# Antibody variants against an ACT domain-containing protein

The target is an ACT domain-containing protein from Alphaproteobacteria (its residues carry no prefix): MPRSRVHPAPSARVFCFSVQADADPGVMPRVLELFAKRNLVPDRWVSDVTGTTRRELSIDLQVAGLTPETSAYIARCLRQICGVTTVLTSEKGWGRPAERTER

The starting antibody Fv (H: for heavy, L: for light, each chain numbered sequentially): VH: EVQLVQSGAEVKKPGASVKVSCKASGYTLAFYWIHWVRQAPGQGLEWIGYILPYLSYTTYRRKFQGRVTMTADTSTSTVYMELSSLRSEDTAVYYCARGNRDEYGLAYWGQGTLVTVSS VL: DVQVTQSPSSLSASVGDRVTITCRSSQSLLDLFGFNGLSWYLHKPGKAPQLLIYEASNRASGVPDRFSGSGSGTDFTLTISSLQPEDFATYYCQQQEDTPNTFGQGTKVEIK

Here is the predicted structure of the unmutated complex.
Amino acid sequence: MPRSRVHPAPSARVFCFSVQADADPGVMPRVLELFAKRNLVPDRWVSDVTGTTRRELSIDLQVAGLTPETSAYIARCLRQICGVTTVLTSEKGWGRPAERTER
Amino acid sequence: EVQLVQSGAEVKKPGASVKVSCKASGYTLAFYWIHWVRQAPGQGLEWIGYILPYLSYTTYRRKFQGRVTMTADTSTSTVYMELSSLRSEDTAVYYCARGNRDEYGLAYWGQGTLVTVSS
Amino acid sequence: DVQVTQSPSSLSASVGDRVTITCRSSQSLLDLFGFNGLSWYLHKPGKAPQLLIYEASNRASGVPDRFSGSGSGTDFTLTISSLQPEDFATYYCQQQEDTPNTFGQGTKVEIK
């Protein structure tokens, strides 16, 4: 069943995705094409290859202006990409430390 | 307002190359996917590929792989599509297009550039 | 590659007629969020394509309400409830669920 698209407020919320994958040259293109189909661009992309014997790819992404629902969708899609082993999600917003009544 | 303005018509011989420009205004070019689509005379619309200027990332339809190159110059807000080894079948109107963030659909189109390949 | 096939390839109609065009995809275009990556365009010679419908059923900005889209998954329909003179054009569906983002072959709507 289709859900209504939520229009995000101008970019107070930043969702972070930490992707761990095999160091396979096809992984980064597949991740990026996931964003392309919805005309999305990650606001931050940092990738590293780590390890000495078994090489692993780490991609840290940040996308501003998503809803929690869209963020969950992206995480599910990322986890289905061949070569991706782990996707951890979080929300960056901690430029708002002690304000309990968030606006 | 978002506008995409393309370069003018070109006439080329077989084997030559053509480079079509698409100048964006009303938004920041770097952060939107730009698609290229063509239509040959009497034919339907054909998707060529797209570019994300921010990362210089491109994807091309397989039939164009090796002959097409898409580039961007964010300082001039312009995307380019170059097609090499031209054939008569490449005669077409070429369009650049852009969608809205977080939805499907190409809402904004350039006016089109006619490329004619003839002996 | 995902194939999208339109039917009919052409049709003749009069002003005021109800027109229905179908688009069938070789695989489901429904994403995990429940949106279909299927759009409809109107195209006239000498002009750029105009987005009519996106995500199967959403009318693009400025598009008259006589245009409607329906369907989900693999089967989609564009309906023009009462054809106007400016509606004689070629109509295309396009999928964006997968690359390449393929178009249907087009449906030419001609005046009878």

Every structure described here, and every gain, loss or lack of change, is computed rather than measured.

## H:E103→T

What does threonine do in place of this CDR-H3 glutamate?

The swap is predicted to be harmful. H:E103 uses its backbone to hydrogen-bond with R38 and N39, and the variant cannot be placed reliably on the target. Threonine branches close to the backbone and may disturb the loop shape those bonds need. The starting design stays.

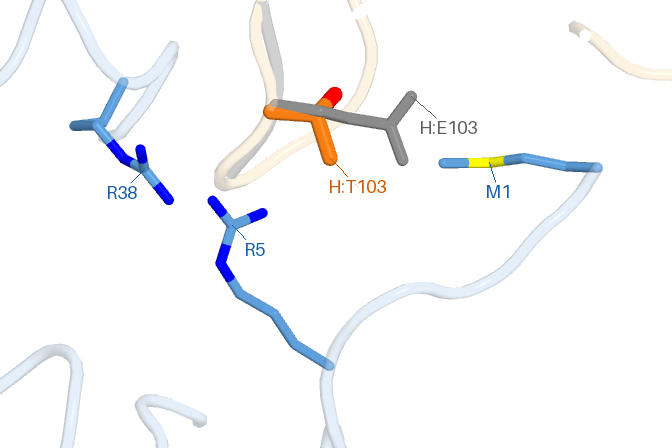
H:E103→T near M1, R5 and R38, with the old side chain gray, the new one orange and target residues blue. In every panel, a dashed line is a polar contact in that particular model; the discussion ignores those that don't recur across predictions.

## H:Y57→H / H:E103→T

How does the same threonine fare alongside a histidine in CDR-H2?

This pair is predicted to be damaging. H:Y57 normally rests against P29 and L32, but the variant has no dependable pose for comparison. Since the threonine is harmful alone, the histidine's own effect remains unclear.

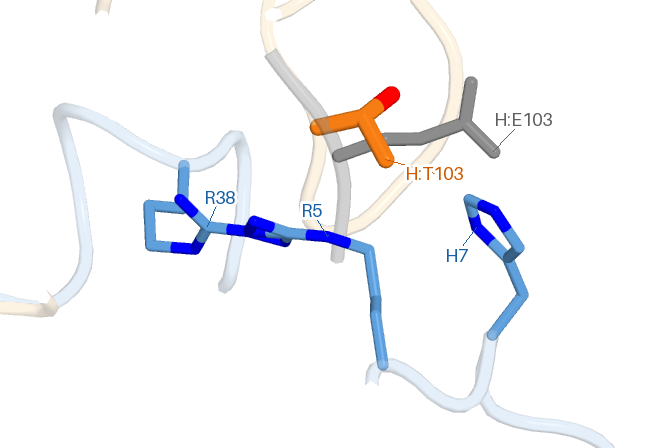
H:E103→T with the target's R5, H7 and R38.

## H:L52→I / H:E103→D

What follows when two residues are exchanged for close chemical relatives?

Together they are predicted to be harmful. H:L52 lies against V41 and H:E103 bonds to R38 and N39; where their replacements sit is uncertain. Hydrophobicity and charge are preserved, so shape or length probably matters at one position or both.

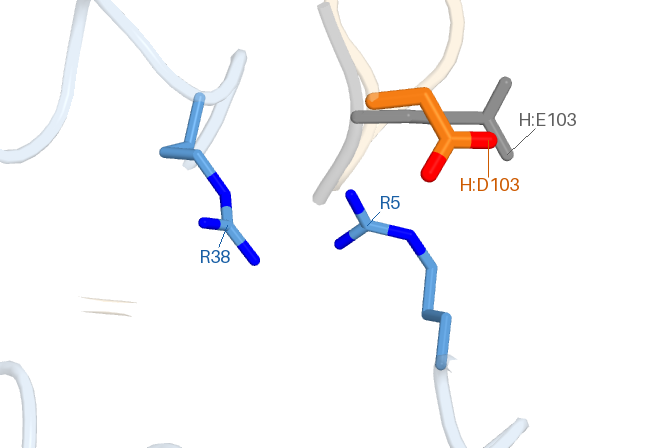
H:E103→D near R5 and R38, with the variant laid onto the earlier design's pose.

## L:F35→D

How does CDR-L1 respond to trading an aromatic ring for an acid?

The swap is predicted to be strongly advantageous. Phenylalanine lies along R3, S4 and R5, whereas aspartate forms salt bridges with R3 and R38. A negative charge plausibly suits this arginine-rich patch better than a nonpolar ring. Elsewhere, the H:G105 backbone gains a hydrogen bond to N39, and H:L55 eases away from L32. This becomes the best design so far.

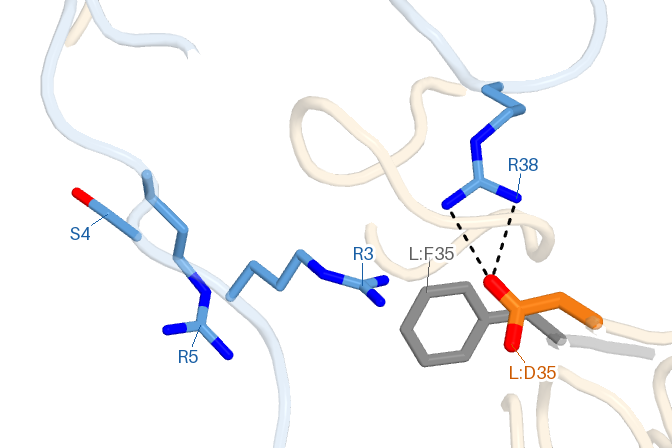
L:F35→D among R3, S4, R5 and R38.

## H:Y50→K

What happens when lysine replaces this CDR-H2 tyrosine?

It is predicted to be severely damaging. H:Y50 sits against A36 on a target helix, and the variant yields no trustworthy pose. Lysine may cover that small nonpolar side chain poorly while bringing positive charge near K37.

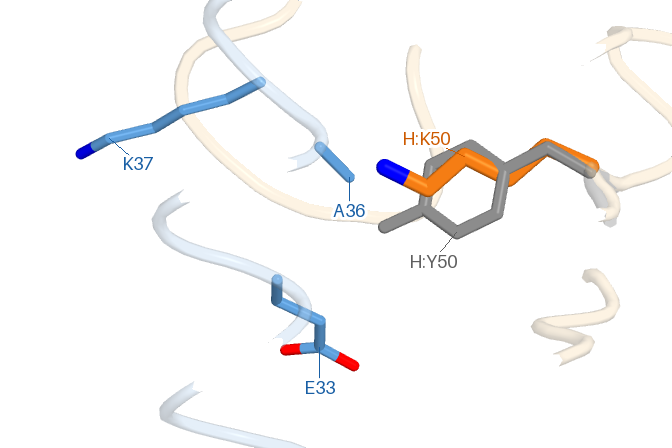
H:Y50→K near E33, A36 and K37, with the variant superimposed on the earlier design's pose.

## L:D35→L

How does leucine compare with the aspartate now at L:35?

Leucine is predicted to be harmful. The salt bridges to R3 and R38 give way to a glancing contact with R38, and new packing by H:L55 on L32 and L:F33 on R38 does not make up the difference. Both nonpolar residues tried here trail aspartate, which suggests that charge is what counts.

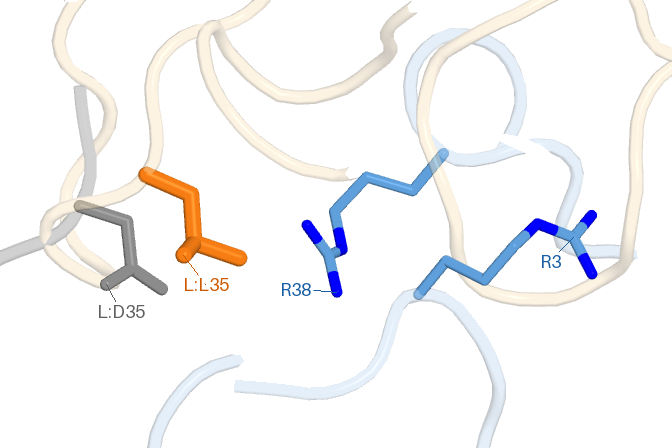
L:D35→L beside R3 and R38.

## H:L55→W

What does a much larger side chain do at this CDR-H2 position?

The swap is predicted to be very harmful. Leucine only grazes L32 and W45, while tryptophan presses against both and P42. However, neighbouring H:Y54 loses its packing on V41 and its hydrogen bond to the P42 backbone, and H:G105 loses its bond to N39. The ring seems to gain its contacts at the expense of more useful ones.

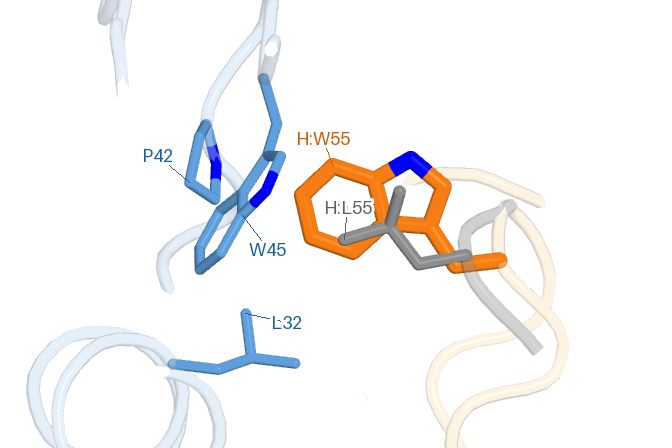
H:L55→W with L32, P42 and W45.

## H:Y32→E

How does an acid fare in place of this CDR-H1 tyrosine?

It is predicted to be highly damaging. H:Y32 merely brushes V41, and the variant's placement is unreliable, so the contacts do not explain so large an effect. The ring may help support the antibody's own loops.

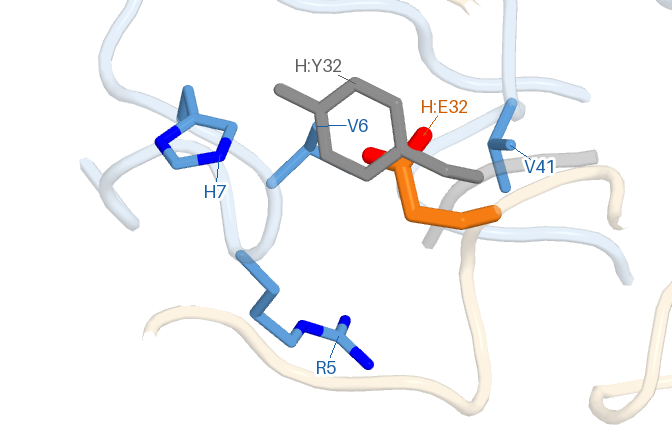
H:Y32→E near R5, V6, H7 and V41.

## L:R59→E

What comes of reversing a charge in CDR-L2?

The reversal is predicted to be harmless, with no real gain. Neither residue makes steady contact with the target, which probably explains the indifference. Elsewhere, L:T99 gains contact with E33 and H:G105 loses its bond to N39. The swap is not carried forward.

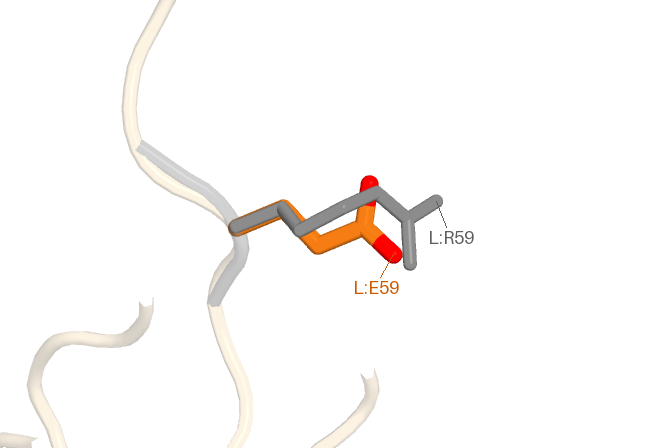
L:R59→E, with the old binder laid onto the new pose and no target residue close enough to draw.

## H:W33→L

What if this CDR-H1 tryptophan shrinks to leucine?

The variant is predicted to be damaging. Tryptophan spans L32, A36 and N39 and hydrogen-bonds to the L40 backbone; leucine keeps only A36. The pose shifts, bringing new contacts such as a hydrogen bond from H:Y50 to E33, but breaking those from H:Y54 to P42 and H:G105 to N39. The cost may lie in that rearrangement.

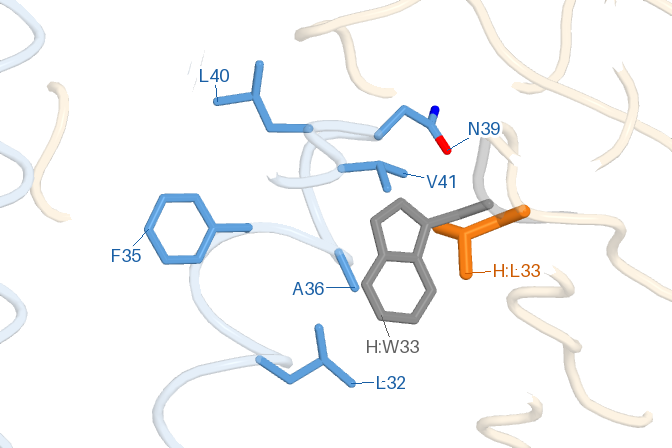
H:W33→L with L32, F35, A36, N39, L40 and V41.

## H:G99→L

What is the effect of giving this CDR-H3 glycine a side chain?

Leucine is predicted to be severely harmful. Glycine makes only faint contact with N39, and no credible pose emerges for the variant. There may be no room for leucine, or the loop may need glycine's backbone freedom.

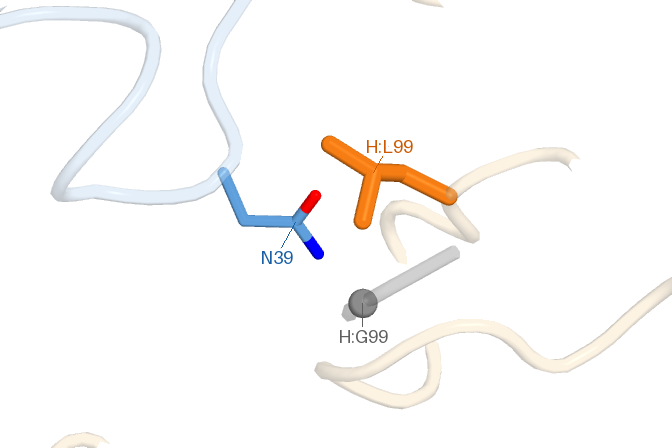
H:G99→L beside N39.

## H:F31→K / L:L32→D

How do charged residues fare in place of nonpolar ones in CDR-H1 and CDR-L1?

The pair is predicted to be helpful. H:F31 hardly reaches V41, whereas lysine forms a salt bridge with D43. At L:32, aspartate keeps the packing on Y73 and the backbone hydrogen bond to R76, gives up packing on R76 and C77, and adds a hydrogen bond to Q80. Either new polar contact could contribute, and neither swap is tested alone. Both enter the best design so far.

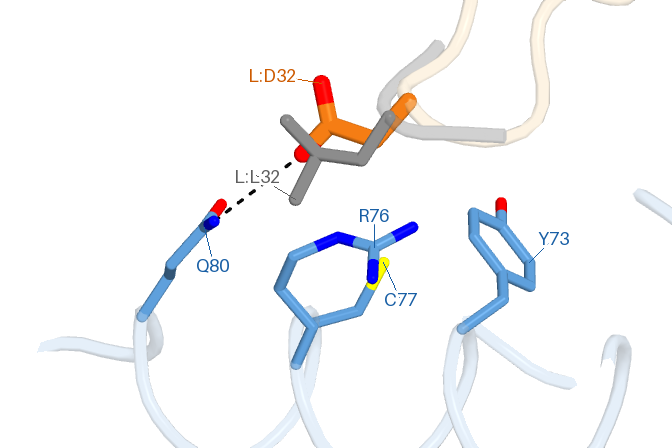
L:L32→D with Y73, R76, C77 and Q80.

## H:W33→V

On this background, what does valine do at H:33?

Valine is predicted to be tolerated, leaving the design about level. It touches A36 and N39 but loses L32 and the bond to L40. Nearby residues may compensate: H:H35 hydrogen-bonds to N39, H:L52 reaches A36, and H:Y54 bonds to the R44 backbone. Size alone therefore seems not to explain the leucine result, though the backgrounds differ. Tryptophan stays.

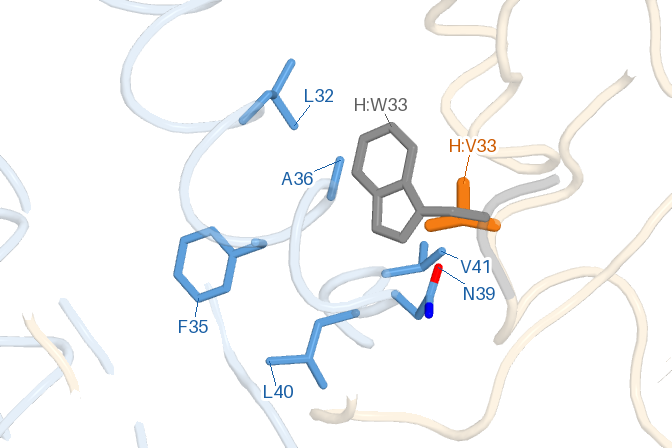
H:W33→V with L32, F35, A36, N39, L40 and V41.

## H:G105→N / L:F33→R

What results from asparagine in CDR-H3 together with arginine in CDR-L1?

The combination is predicted to be very damaging. Beforehand, the H:G105 backbone bonds to N39, while L:F33 lies against E69, T70 and Y73 and bonds to R3 through its backbone. The variant's pose is uncertain. Arginine could be repelled by nearby target arginines, or asparagine could strain CDR-H3, but the two effects cannot be separated.

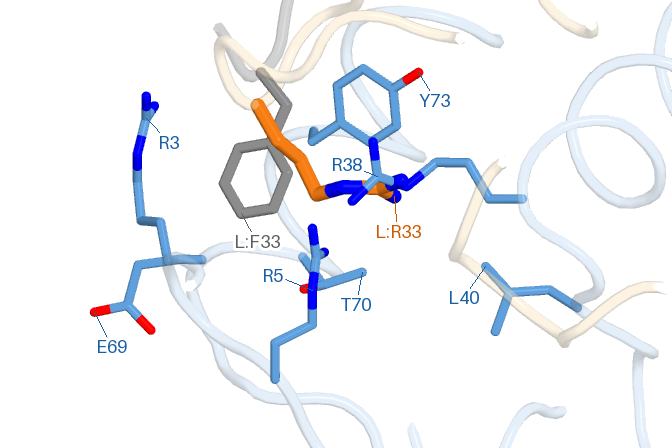
L:F33→R near R3, R5, R38, L40, E69, T70 and Y73, with the variant laid onto the earlier design's pose.

## H:A30→T

What does threonine do in place of this CDR-H1 alanine?

The swap is predicted to be advantageous. Alanine has no steady target contact and threonine only skims V41, but H:Y54 gains packing against R44 and W45. The benefit may thus be indirect, through the seating of neighbouring CDR-H2. The best design so far now includes H:T30.

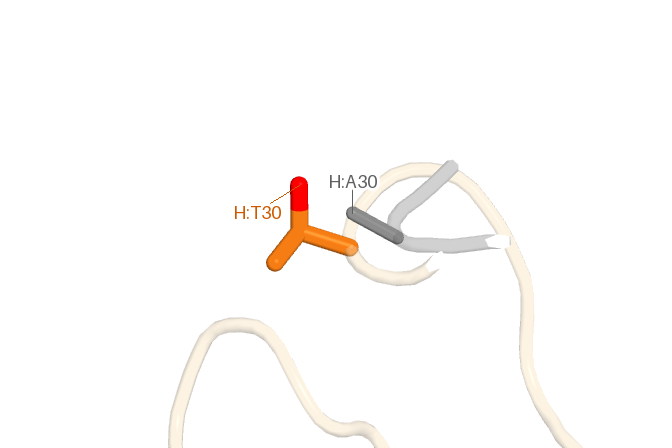
H:A30→T, with no target residue near enough to be drawn.

## H:L52→F

How does an aromatic ring compare with leucine at H:52?

Phenylalanine is predicted to be harmful. It extends leucine's contact with V41 to L32 and P42, and H:T28 and H:Y32 pick up contacts with E102. Yet H:Y54 loses its packing on V41 and W45 and its bond to the W45 backbone. As at H:55, extra bulk appears to dislodge this tyrosine.

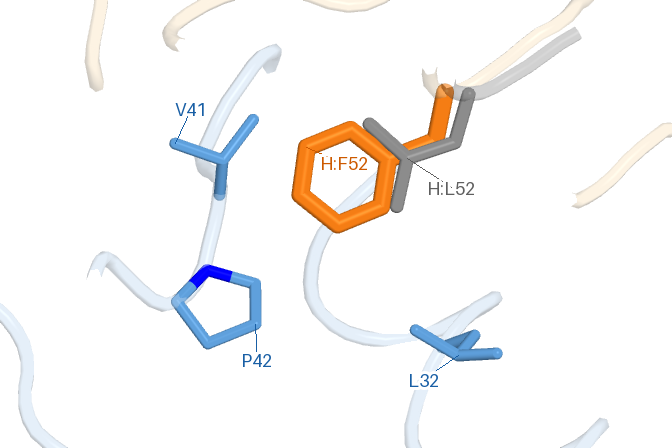
H:L52→F with L32, V41 and P42.

## H:D102→S

What happens when this CDR-H3 aspartate becomes a neutral serine?

The swap is predicted to be harmless, with little net change. Serine gives up the salt bridge to R38, the packing on L40 and the hydrogen bonds to R5 and T70, but retains backbone bonding to R38. That backbone contact may matter more here than the charge does. The best design so far keeps aspartate.

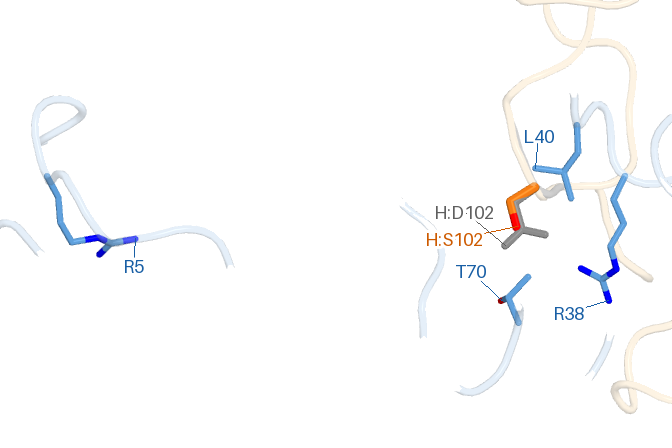
H:D102→S with R5, R38, L40 and T70.

## H:W33→F

What does a smaller aromatic ring do at H:33?

Phenylalanine is predicted to be tolerated, roughly matching tryptophan. It keeps A36 and N39, and exchanges L32 and the bond to L40 for packing on F35 and V41. Elsewhere, H:R101 gains a bond to the V41 backbone while L:D32 loses Y73 and R76. Gains and losses seem to cancel, and the swap is not kept.

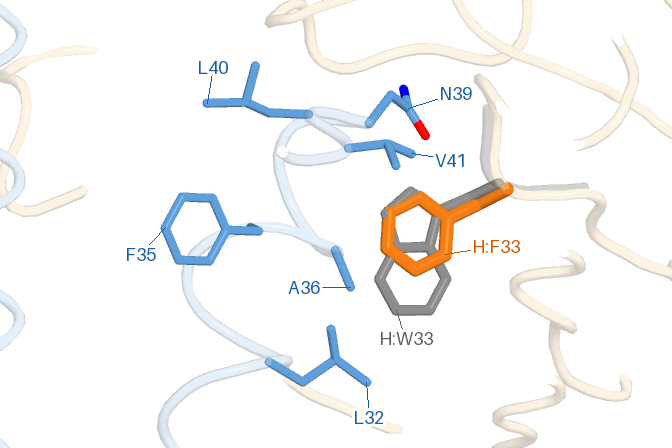
H:W33→F with L32, F35, A36, N39, L40 and V41.

## H:A30→T / H:F31→K / L:L32→D / L:F35→D

The best design overall carries these four swaps, which together are predicted to be strongly advantageous over the start. Its interface is modelled with confidence.

Its sequence is: VH: EVQLVQSGAEVKKPGASVKVSCKASGYTLTKYWIHWVRQAPGQGLEWIGYILPYLSYTTYRRKFQGRVTMTADTSTSTVYMELSSLRSEDTAVYYCARGNRDEYGLAYWGQGTLVTVSS VL: DVQVTQSPSSLSASVGDRVTITCRSSQSLLDDFGDNGLSWYLHKPGKAPQLLIYEASNRASGVPDRFSGSGSGTDFTLTISSLQPEDFATYYCQQQEDTPNTFGQGTKVEIK

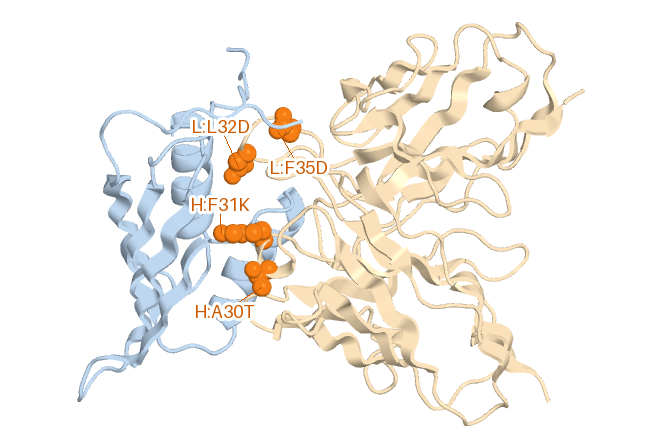
The final complex, with the target pale blue, the binder pale orange and side chains that differ from the start as orange spheres.

## What this target wants from a binder

The predictions favor an acid facing R3, R5 and R38, most clearly aspartate at L:35, which outperforms phenylalanine and leucine. L:D31, L:E55 and L:E97 also form modelled salt bridges, with R38, R5 and K37 respectively, but are not varied. Lysine at H:31, facing D43, and aspartate at L:32, facing Q80, are favored as a pair, and threonine is favored at H:30.

Over L32, A36, V41 and W45, the predictions favor nonpolar and aromatic side chains that fit together: H:Y50, H:L52, H:Y54 and H:L55. H:33 accepts tryptophan, phenylalanine or valine, all of which reach both A36 and N39. CDR-H3 holds R38 and N39 largely through its backbone, and does best with glycine at H:99 and glutamate at H:103, while H:102 can be aspartate or serine.

The predictions argue against larger rings at H:52 or H:55, leucine at H:33 or H:99, lysine at H:50, glutamate at H:32, threonine at H:103, and the H:G105→N / L:F33→R pair. Extra contact at one position is not favored when it comes at the expense of H:Y54.